Interviewer: The target is the low molecular weight protein arginine phosphatase from Proteinivorax.

Target sequence: MILLVCTGNTCRSPLAAAYLDSITGEDVQVLSAGLMAFDDMPASEYSKKVAEEAGLDISKHKSKQVTQNLVKSAGLILTMTKAHKNTLLNTFPESKGKVYTLKEHSMLYNKDKRTSKSYDITDPFGRTKEEYMECFQEIKESLQHLGKK

Starting minibinder: GKLTPKERRKAELRRRRMEIFVAGHKYFDLVDEALSKVPVGSPAAKAILRVYAAYLLKARKESRRLLKEERQ

The predicted pose of the binder on its target:
């Protein structure tokens, strides 16, 4: 299982999980969760719209908090920021060796020049749809290497 | 008059949950910043995480309470 992690599990990680699921096979389980998340919050309206424009449906997304069981079940944990990665390492020491930022992981397996400018996916929370679109583009670029060939 | 009283109550409960969520998001940004300034696993990191865990527990408990009311 691959676990995508952001702060609230309403903006970035639902988009990332939907995209990754769309480029991987049914034998790859993709989940998302947040480090400061509430139960059953919907994805943000802009995340739903940006996903829809890309042919992805996150209208049924329900947010959840990262738990020890999720961390133990994950073979790979992908975070939006270095800060998220550090929080996971501090909170769940068992995540050591399997947690990376999206951009960090992408750079290990693919030297695509389009992903080289920053280690973090900028938080679009409370911002414009255009910023959500930019965020989603960075997410897609950082996950392409995990897709089926 | 486009919403029934029941629909208005549910919308108000959702709004209150969103307010707590927004506050929690801002709080978490401060936690992230504080953790970035100390070594992973340090005594300072553990102290910050204890405060974070307490805040998270309290905020999530209130959010669950409001959600339960919304579903009634």
């Amino acid at each position: 299982m691959i676990l995508l992690v952001c702060t609230g599990n309403t903006c970035r990680s639902p988009l990332a999980a939907a995209y990754l699921d769309s480029i991987t096979g049914e034998d790859v389980q993709v989940l998302s969760a947040g480090l400061m998340a509430f139960d059953d919050m919907p994805a943000s309206e802009y995340s739903k719209k940006v996903a829809e424009e890309a042919g992805l449906d996150i209208s049924k997304h329900k947010s959840k908090q990262v738990t020890q069981n999720l961390v133990k079940s994950a073979g790979l944990i992908l975070t939006m920021t270095k800060a998220h990665k550090n929080t996971l390492l501090n909170t769940f020491p068992e995540s050591k060796g399997k947690v990376y930022t999206l951009k960090e992981h992408s750079m290990l397996y693919n030297k695509d020049k389009r992903t080289s400018k920053s280690y973090d996916i900028t938080d679009p929370f409370g911002r414009t749809k255009e910023e959500y679109m930019e965020c989603f583009q960075e997410i897609k670029e950082s996950l392409q290497h995990l897709g089926k060939k | 008059g486009k919403l029934t009283p029941k629909e208005r109550r549910k919308a108000e409960l959702r709004r209150r949950r969103m307010e707590i969520f927004v506050a929690g998001h801002k709080y978490f940004d401060l936690v992230d910043e504080a953790l970035s300034k100390v070594p992973v696993g340090s005594p300072a990191a553990k102290a910050i995480l204890r405060v974070y865990a307490a805040y998270l527990l309290k905020a999530r408990k209130e959010s669950r309470r409001l959600l339960k009311e919304e579903r009634q």

Designer: All structures and outcomes here are computer predictions, not measurements of binding.

Interviewer: Take L56M, in the binder's second helix, where leucine rests against the target's M36 and Q65.

Designer: The variant ranks worse than the starting design. Methionine keeps M36 but trades Q65 for F38, and the binder's F21 and H25 pick up M36 as its Y55 lets go. A flexible chain may fit less snugly than leucine.

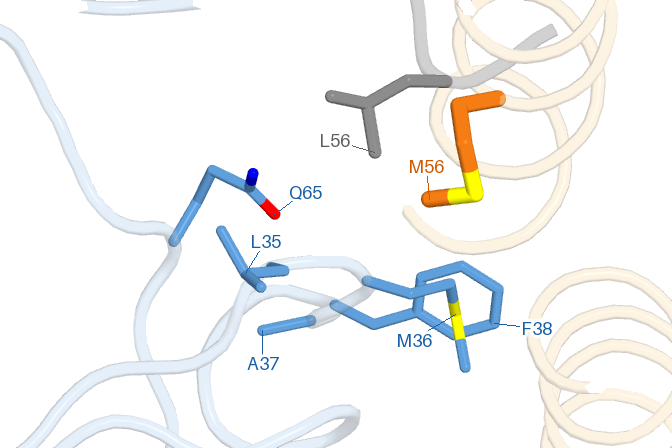
L56M beside target M36, F38 and Q65, with the old side chain gray, the new one orange and target residues blue. Each close-up shows one of several predicted models, with close polar atoms joined by dashes; a bond that most other predictions lack is treated as absent in the text.

Interviewer: What about V51I? This second-helix valine has no lasting contact with the target.

Designer: The ranking hardly moves. Isoleucine makes no lasting contact either, so the extra carbon probably has little bearing on the interface.

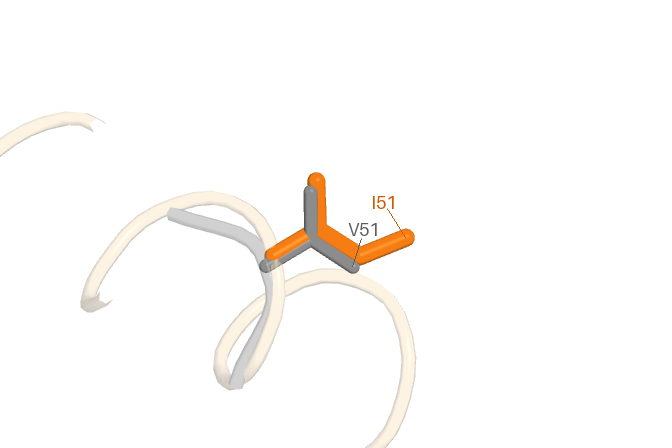
V51I, with no target residue near enough to draw.

Interviewer: In the binder's first helix, R17 hydrogen-bonds to the backbone of target D39. What does R17K do?

Designer: It ranks far worse. Lysine only grazes the target's D39 and M41, and the hydrogen bond is gone. Since the charge is unchanged, arginine's reach and broad hydrogen-bonding head seem to be what matter.

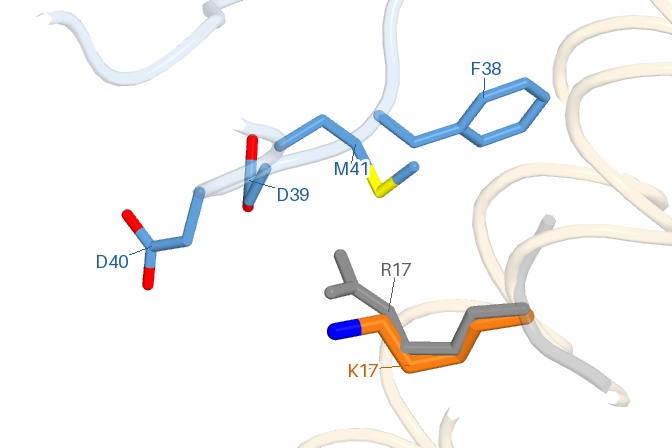
R17K near target F38, D39, D40 and M41.

Interviewer: And R17A, replacing that same partner of the target's D39 backbone?

Designer: Far worse too, and the prediction cannot place the binder reliably. There are no new contacts to interpret, but alanine's inability to make that side-chain bond fits the lysine result.

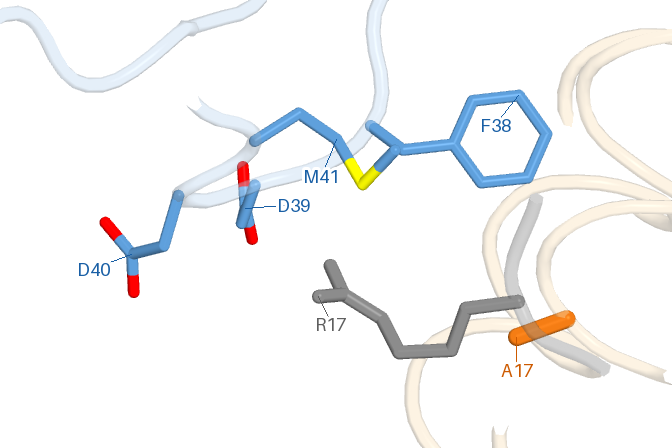
R17A near target F38, D39, D40 and M41.

Interviewer: How does L56W fare, in place of the leucine touching target M36 and Q65?

Designer: This variant ranks worse. Tryptophan keeps both and adds the target's A37 and F38. The binder's R64 gains a salt bridge to target D39, while its F21 loses target T10. With methionine also worse, the site appears to prefer leucine's shape to a longer reach.

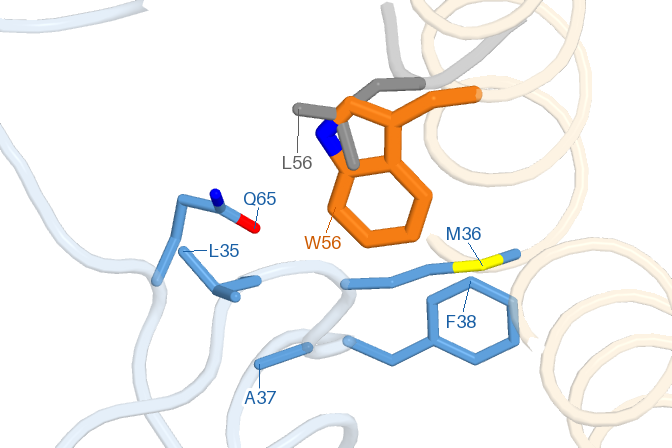
L56W beside target M36, A37, F38 and Q65.

Interviewer: The binder's L35, in the first helix, lies against target T87. What happens with L35H?

Designer: It ranks about the same. Histidine stays against T87 and hydrogen-bonds to it, and the binder's L49 reaches target T91. The new bond may only repay the cost of taking a polar group out of water.

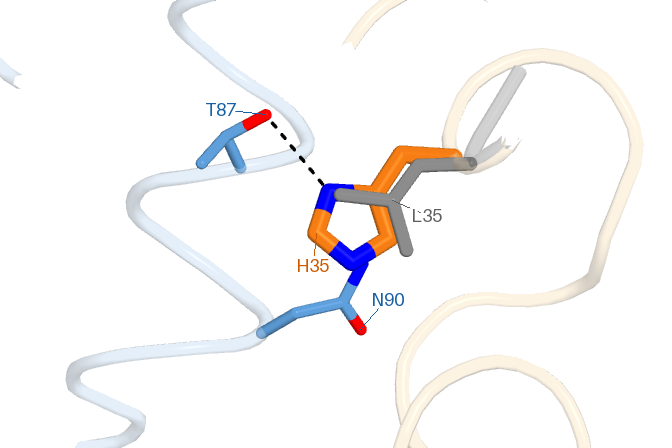
L35H beside target T87 and N90.

Interviewer: Consider S63V, where a second-helix serine touches the target's F38.

Designer: The result is a far worse ranking. Valine still meets F38, and the binder's Y27 gains target M36. But the binder's R17 loses its bond to target D39, and its M18 and F21 lose target M41. The branched side chain probably crowds F38 and displaces that end of the interface.

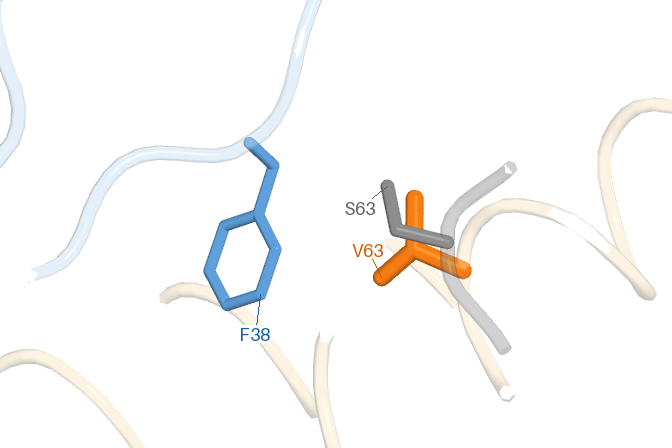
S63V beside target F38.

Interviewer: What of F28L? That first-helix ring contacts the target's T7, L35, M36 and T87.

Designer: It ranks worse. Leucine holds on to T7, L35 and M36 but falls short of T87. The ring seems to span this patch in a way that a smaller hydrophobic group cannot.

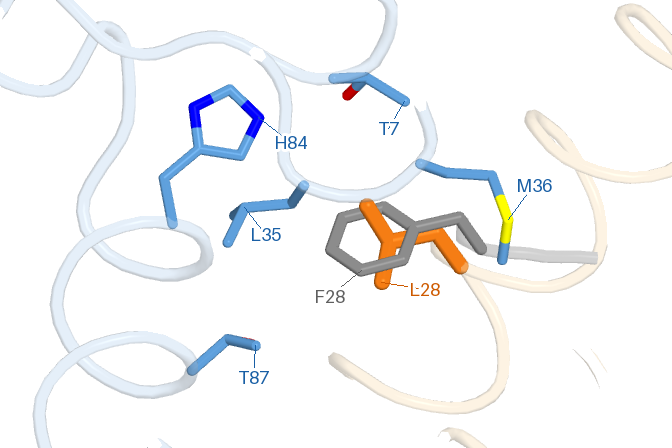
F28L among target T7, L35, M36, H84 and T87.

Interviewer: In the loop between the binder's helices, V40 leans on target N86 and L89. How does V40A compare?

Designer: The ranking is essentially unchanged. Alanine keeps no stable contact with the target, which suggests that valine's packing at this edge contributes little.

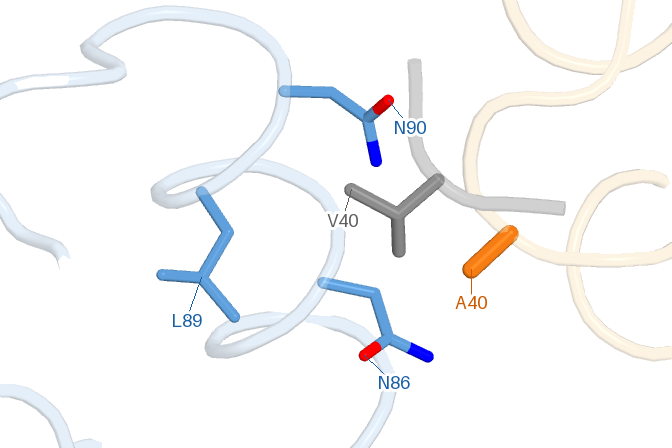
V40A near target N86, L89 and N90.

Interviewer: Now H25S with A45Y. The binder's first-helix H25 touches target T7 and F125 and hydrogen-bonds to D123, while its second-helix A45 just brushes target N90.

Designer: Together they rank far worse. Serine retains only F125, and tyrosine settles against N90. The binder's V22, D32 and V40 lose the target's F125, A83 and L89 respectively, and its R71 nears the like-charged target K62. Losing the D123 bond is a plausible cause, but tyrosine's bulk could also be responsible.

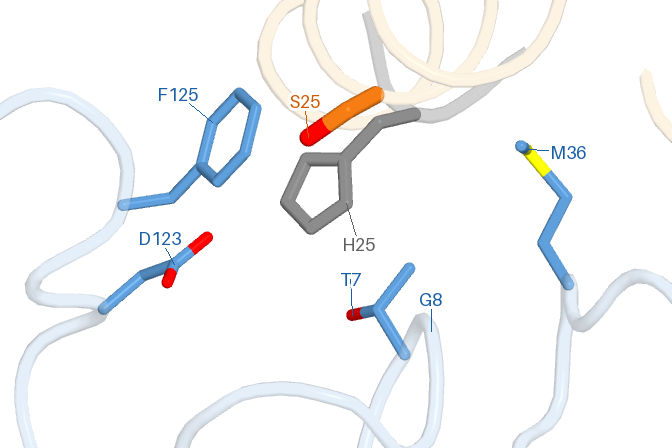
H25S near target T7, G8, M36, D123 and F125.

Interviewer: What about D32F with R60E? The binder's first-helix D32 touches target A83 and hydrogen-bonds to T87. Its second-helix R60 lies against target F38 and Q65, bonds to the A37 backbone and forms a salt bridge with D39.

Designer: The pair ranks far worse, with no trustworthy arrangement of the complex. Glutamate would put a negative charge near D39, and phenylalanine might crowd A83, but their effects cannot be separated.

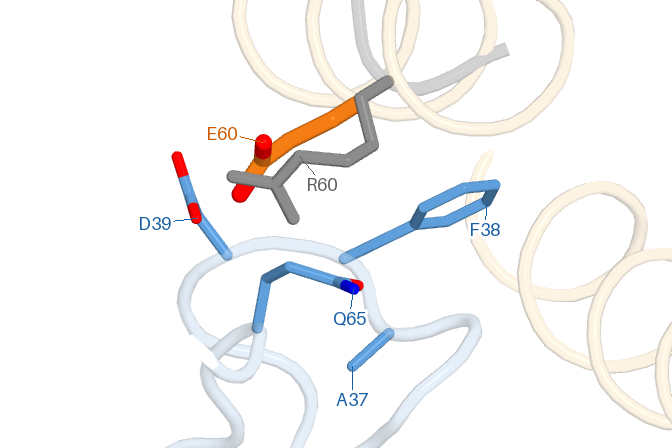
R60E laid onto the earlier design's pose, near target A37, F38, D39 and Q65.

Interviewer: And D32I with L35I? The binder's aspartate touches target A83 and bonds to T87, and its leucine rests on T87.

Designer: They rank level with the starting design, still the current lead. The binder's I32 keeps A83 without the hydrogen bond, and its I35 only skims target N86, T87 and N90. Its F21 and Y55 also lose target T10 and M36 respectively. The T87 bond looks dispensable, unless the mutations offset each other.

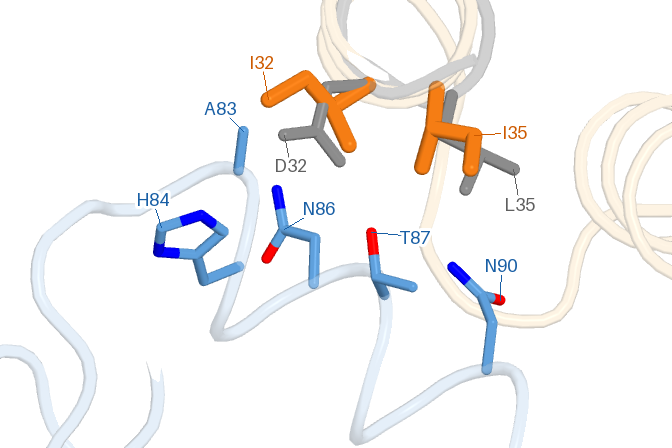
D32I and L35I near target A83, H84, N86, T87 and N90.

Interviewer: Take A59V with L67I, both in the binder's second helix. The alanine sits against target F38, and the leucine lightly touches target D39 and D40.

Designer: That combination ranks worse. Valine still meets F38, isoleucine only brushes D39, and the binder's R71 loses its salt bridge to target D40. Crowding at F38 or the lost bridge could explain it, and neither mutation can be singled out.

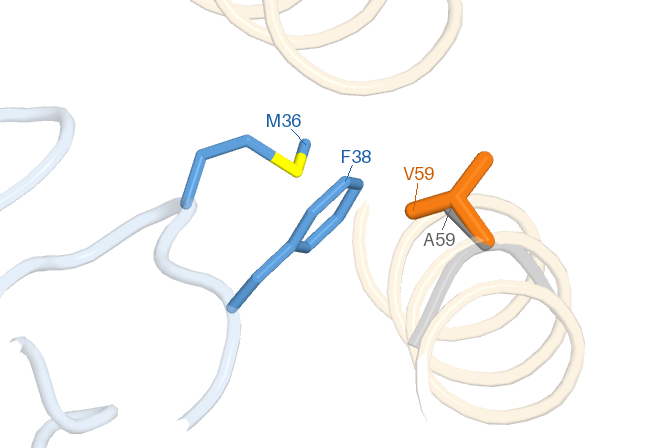
A59V beside target M36 and F38.

Interviewer: The binder's L49, in the second helix, contacts target N90. What does L49Q bring?

Designer: No real change in rank. Glutamine shifts to the target's T91, touching it and hydrogen-bonding to it. This fairly polar edge apparently accepts either kind of side chain.

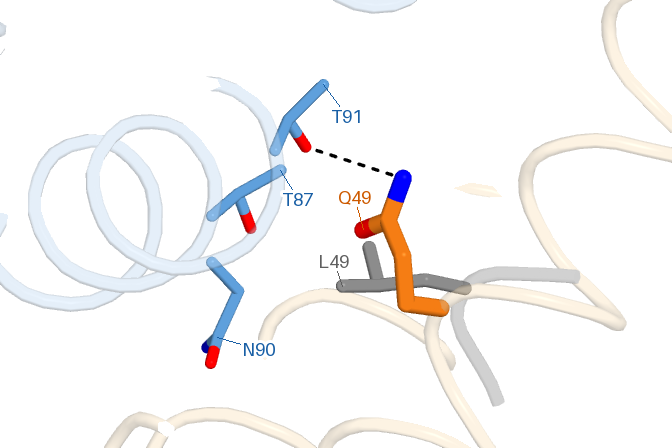
L49Q near target T87, N90 and T91.

Interviewer: How about K2P with I20L? K2, in the binder's opening loop, has no regular target partner, and its first-helix I20 lies against target F38.

Designer: This variant ranks better and becomes the current lead, so both mutations carry forward. Proline stays clear of the target and leucine still meets F38, so the contacts don't explain the gain. Leucine generally suits helices better than isoleucine, and proline may stiffen the chain's start, but either could be responsible.

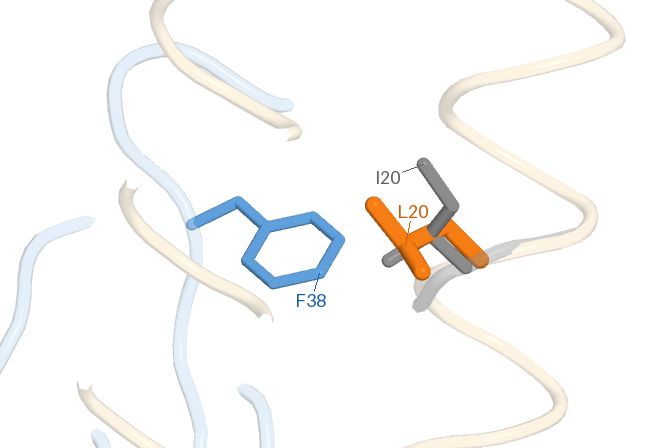
I20L beside target F38.

Interviewer: What happens with L67N, at the binder leucine that skims target D39 and D40?

Designer: It ranks worse than the current lead. Asparagine makes no lasting target contact, and although the binder's Y52 gains target T87, its R71 loses the D40 bridge. That bridge also vanishes in the variant containing L67I, so leucine may help position this end of the helix.

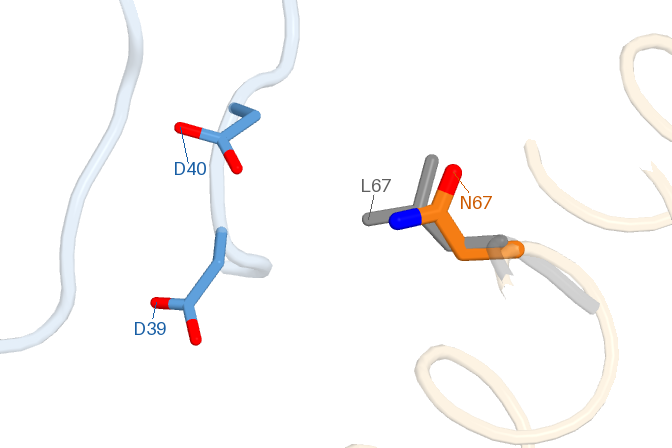
L67N near target D39 and D40.

Interviewer: Consider H25R. The binder's histidine touches target T7 and F125 and hydrogen-bonds to D123.

Designer: The ranking improves, and H25R joins the current lead. Arginine keeps T7 and F125 and forms a salt bridge with D123. It also approaches the target's positive R12, but the favorable charge pairing seems to outweigh that repulsion.

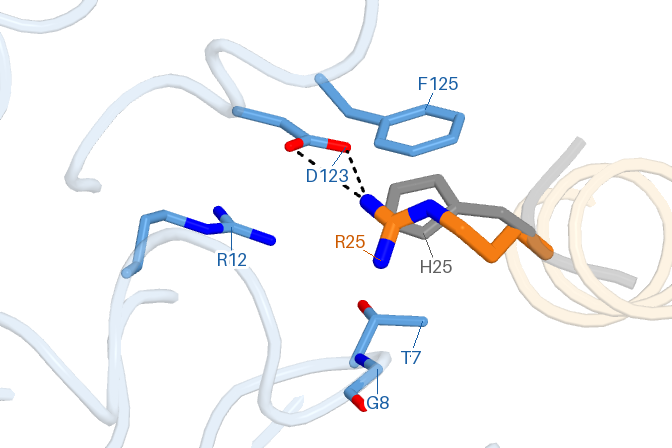
H25R among target T7, G8, R12, D123 and F125.

Interviewer: And D32E, at the binder aspartate that touches target A83 and hydrogen-bonds to T87?

Designer: It ranks better and is kept. Glutamate holds A83 without the T87 bond, and the binder's L35 gains a backbone hydrogen bond to target N86. The binder's F21 loses target T10, while its D29 no longer sits close to the like-charged target D123. A slight repositioning that adds the backbone bond and eases repulsion may explain the gain.

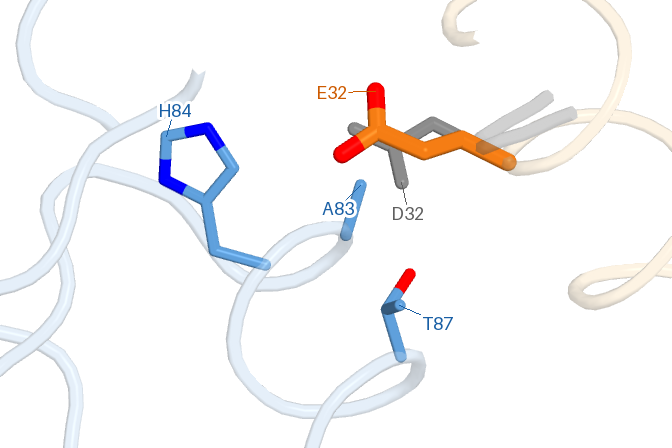
D32E near target A83, H84 and T87.

Interviewer: Which design is best overall?

Designer: The one carrying K2P, I20L, H25R and D32E. It ranks far better than the start, and its interface is predicted with confidence.

Final sequence: GPLTPKERRKAELRRRRMELFVAGRKYFDLVEEALSKVPVGSPAAKAILRVYAAYLLKARKESRRLLKEERQ

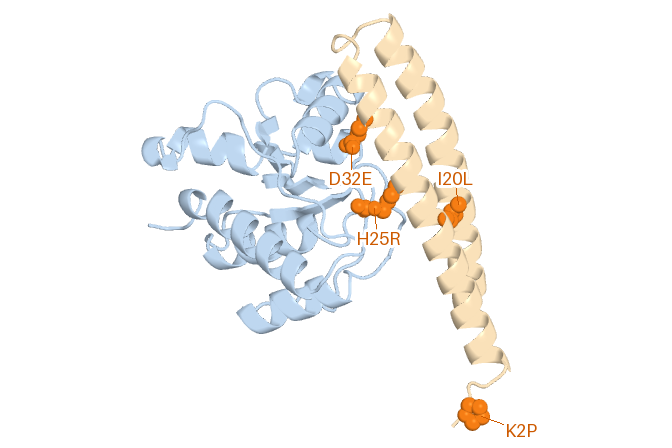
The final complex, with the target pale blue, the binder pale orange and side chains that differ from the start as orange spheres.

Interviewer: What does this target want from a binder?

Designer: The predictions favor close hydrophobic packing around the target's M36, F38, M41 and F125. In the binder, F21 spans that surface, F28 does better than leucine nearby, and L56 does better than methionine or tryptophan. Around target F38, the best design has L20 and the small A59 and S63. Avoid valine at 63, and possibly at 59, where the evidence comes from a double mutation.

They also favor binder arginines facing the target's aspartates: R25 with D123, R60 with D39, and R71 with D40, apparently supported by the binder's L67. Reversing the charge at 60 looks risky, though it appears only alongside another mutation. Binder position 17 favors arginine strongly over lysine or alanine, even though its bond to target D39 is not among the final design's contacts.

Toward the target's helix from A83 to T91, the predictions prefer glutamate to aspartate at binder position 32. Binder positions 35, 40 and 49 tolerate the substitutions tried, and an added side-chain hydrogen bond at that edge brings no predicted gain by itself.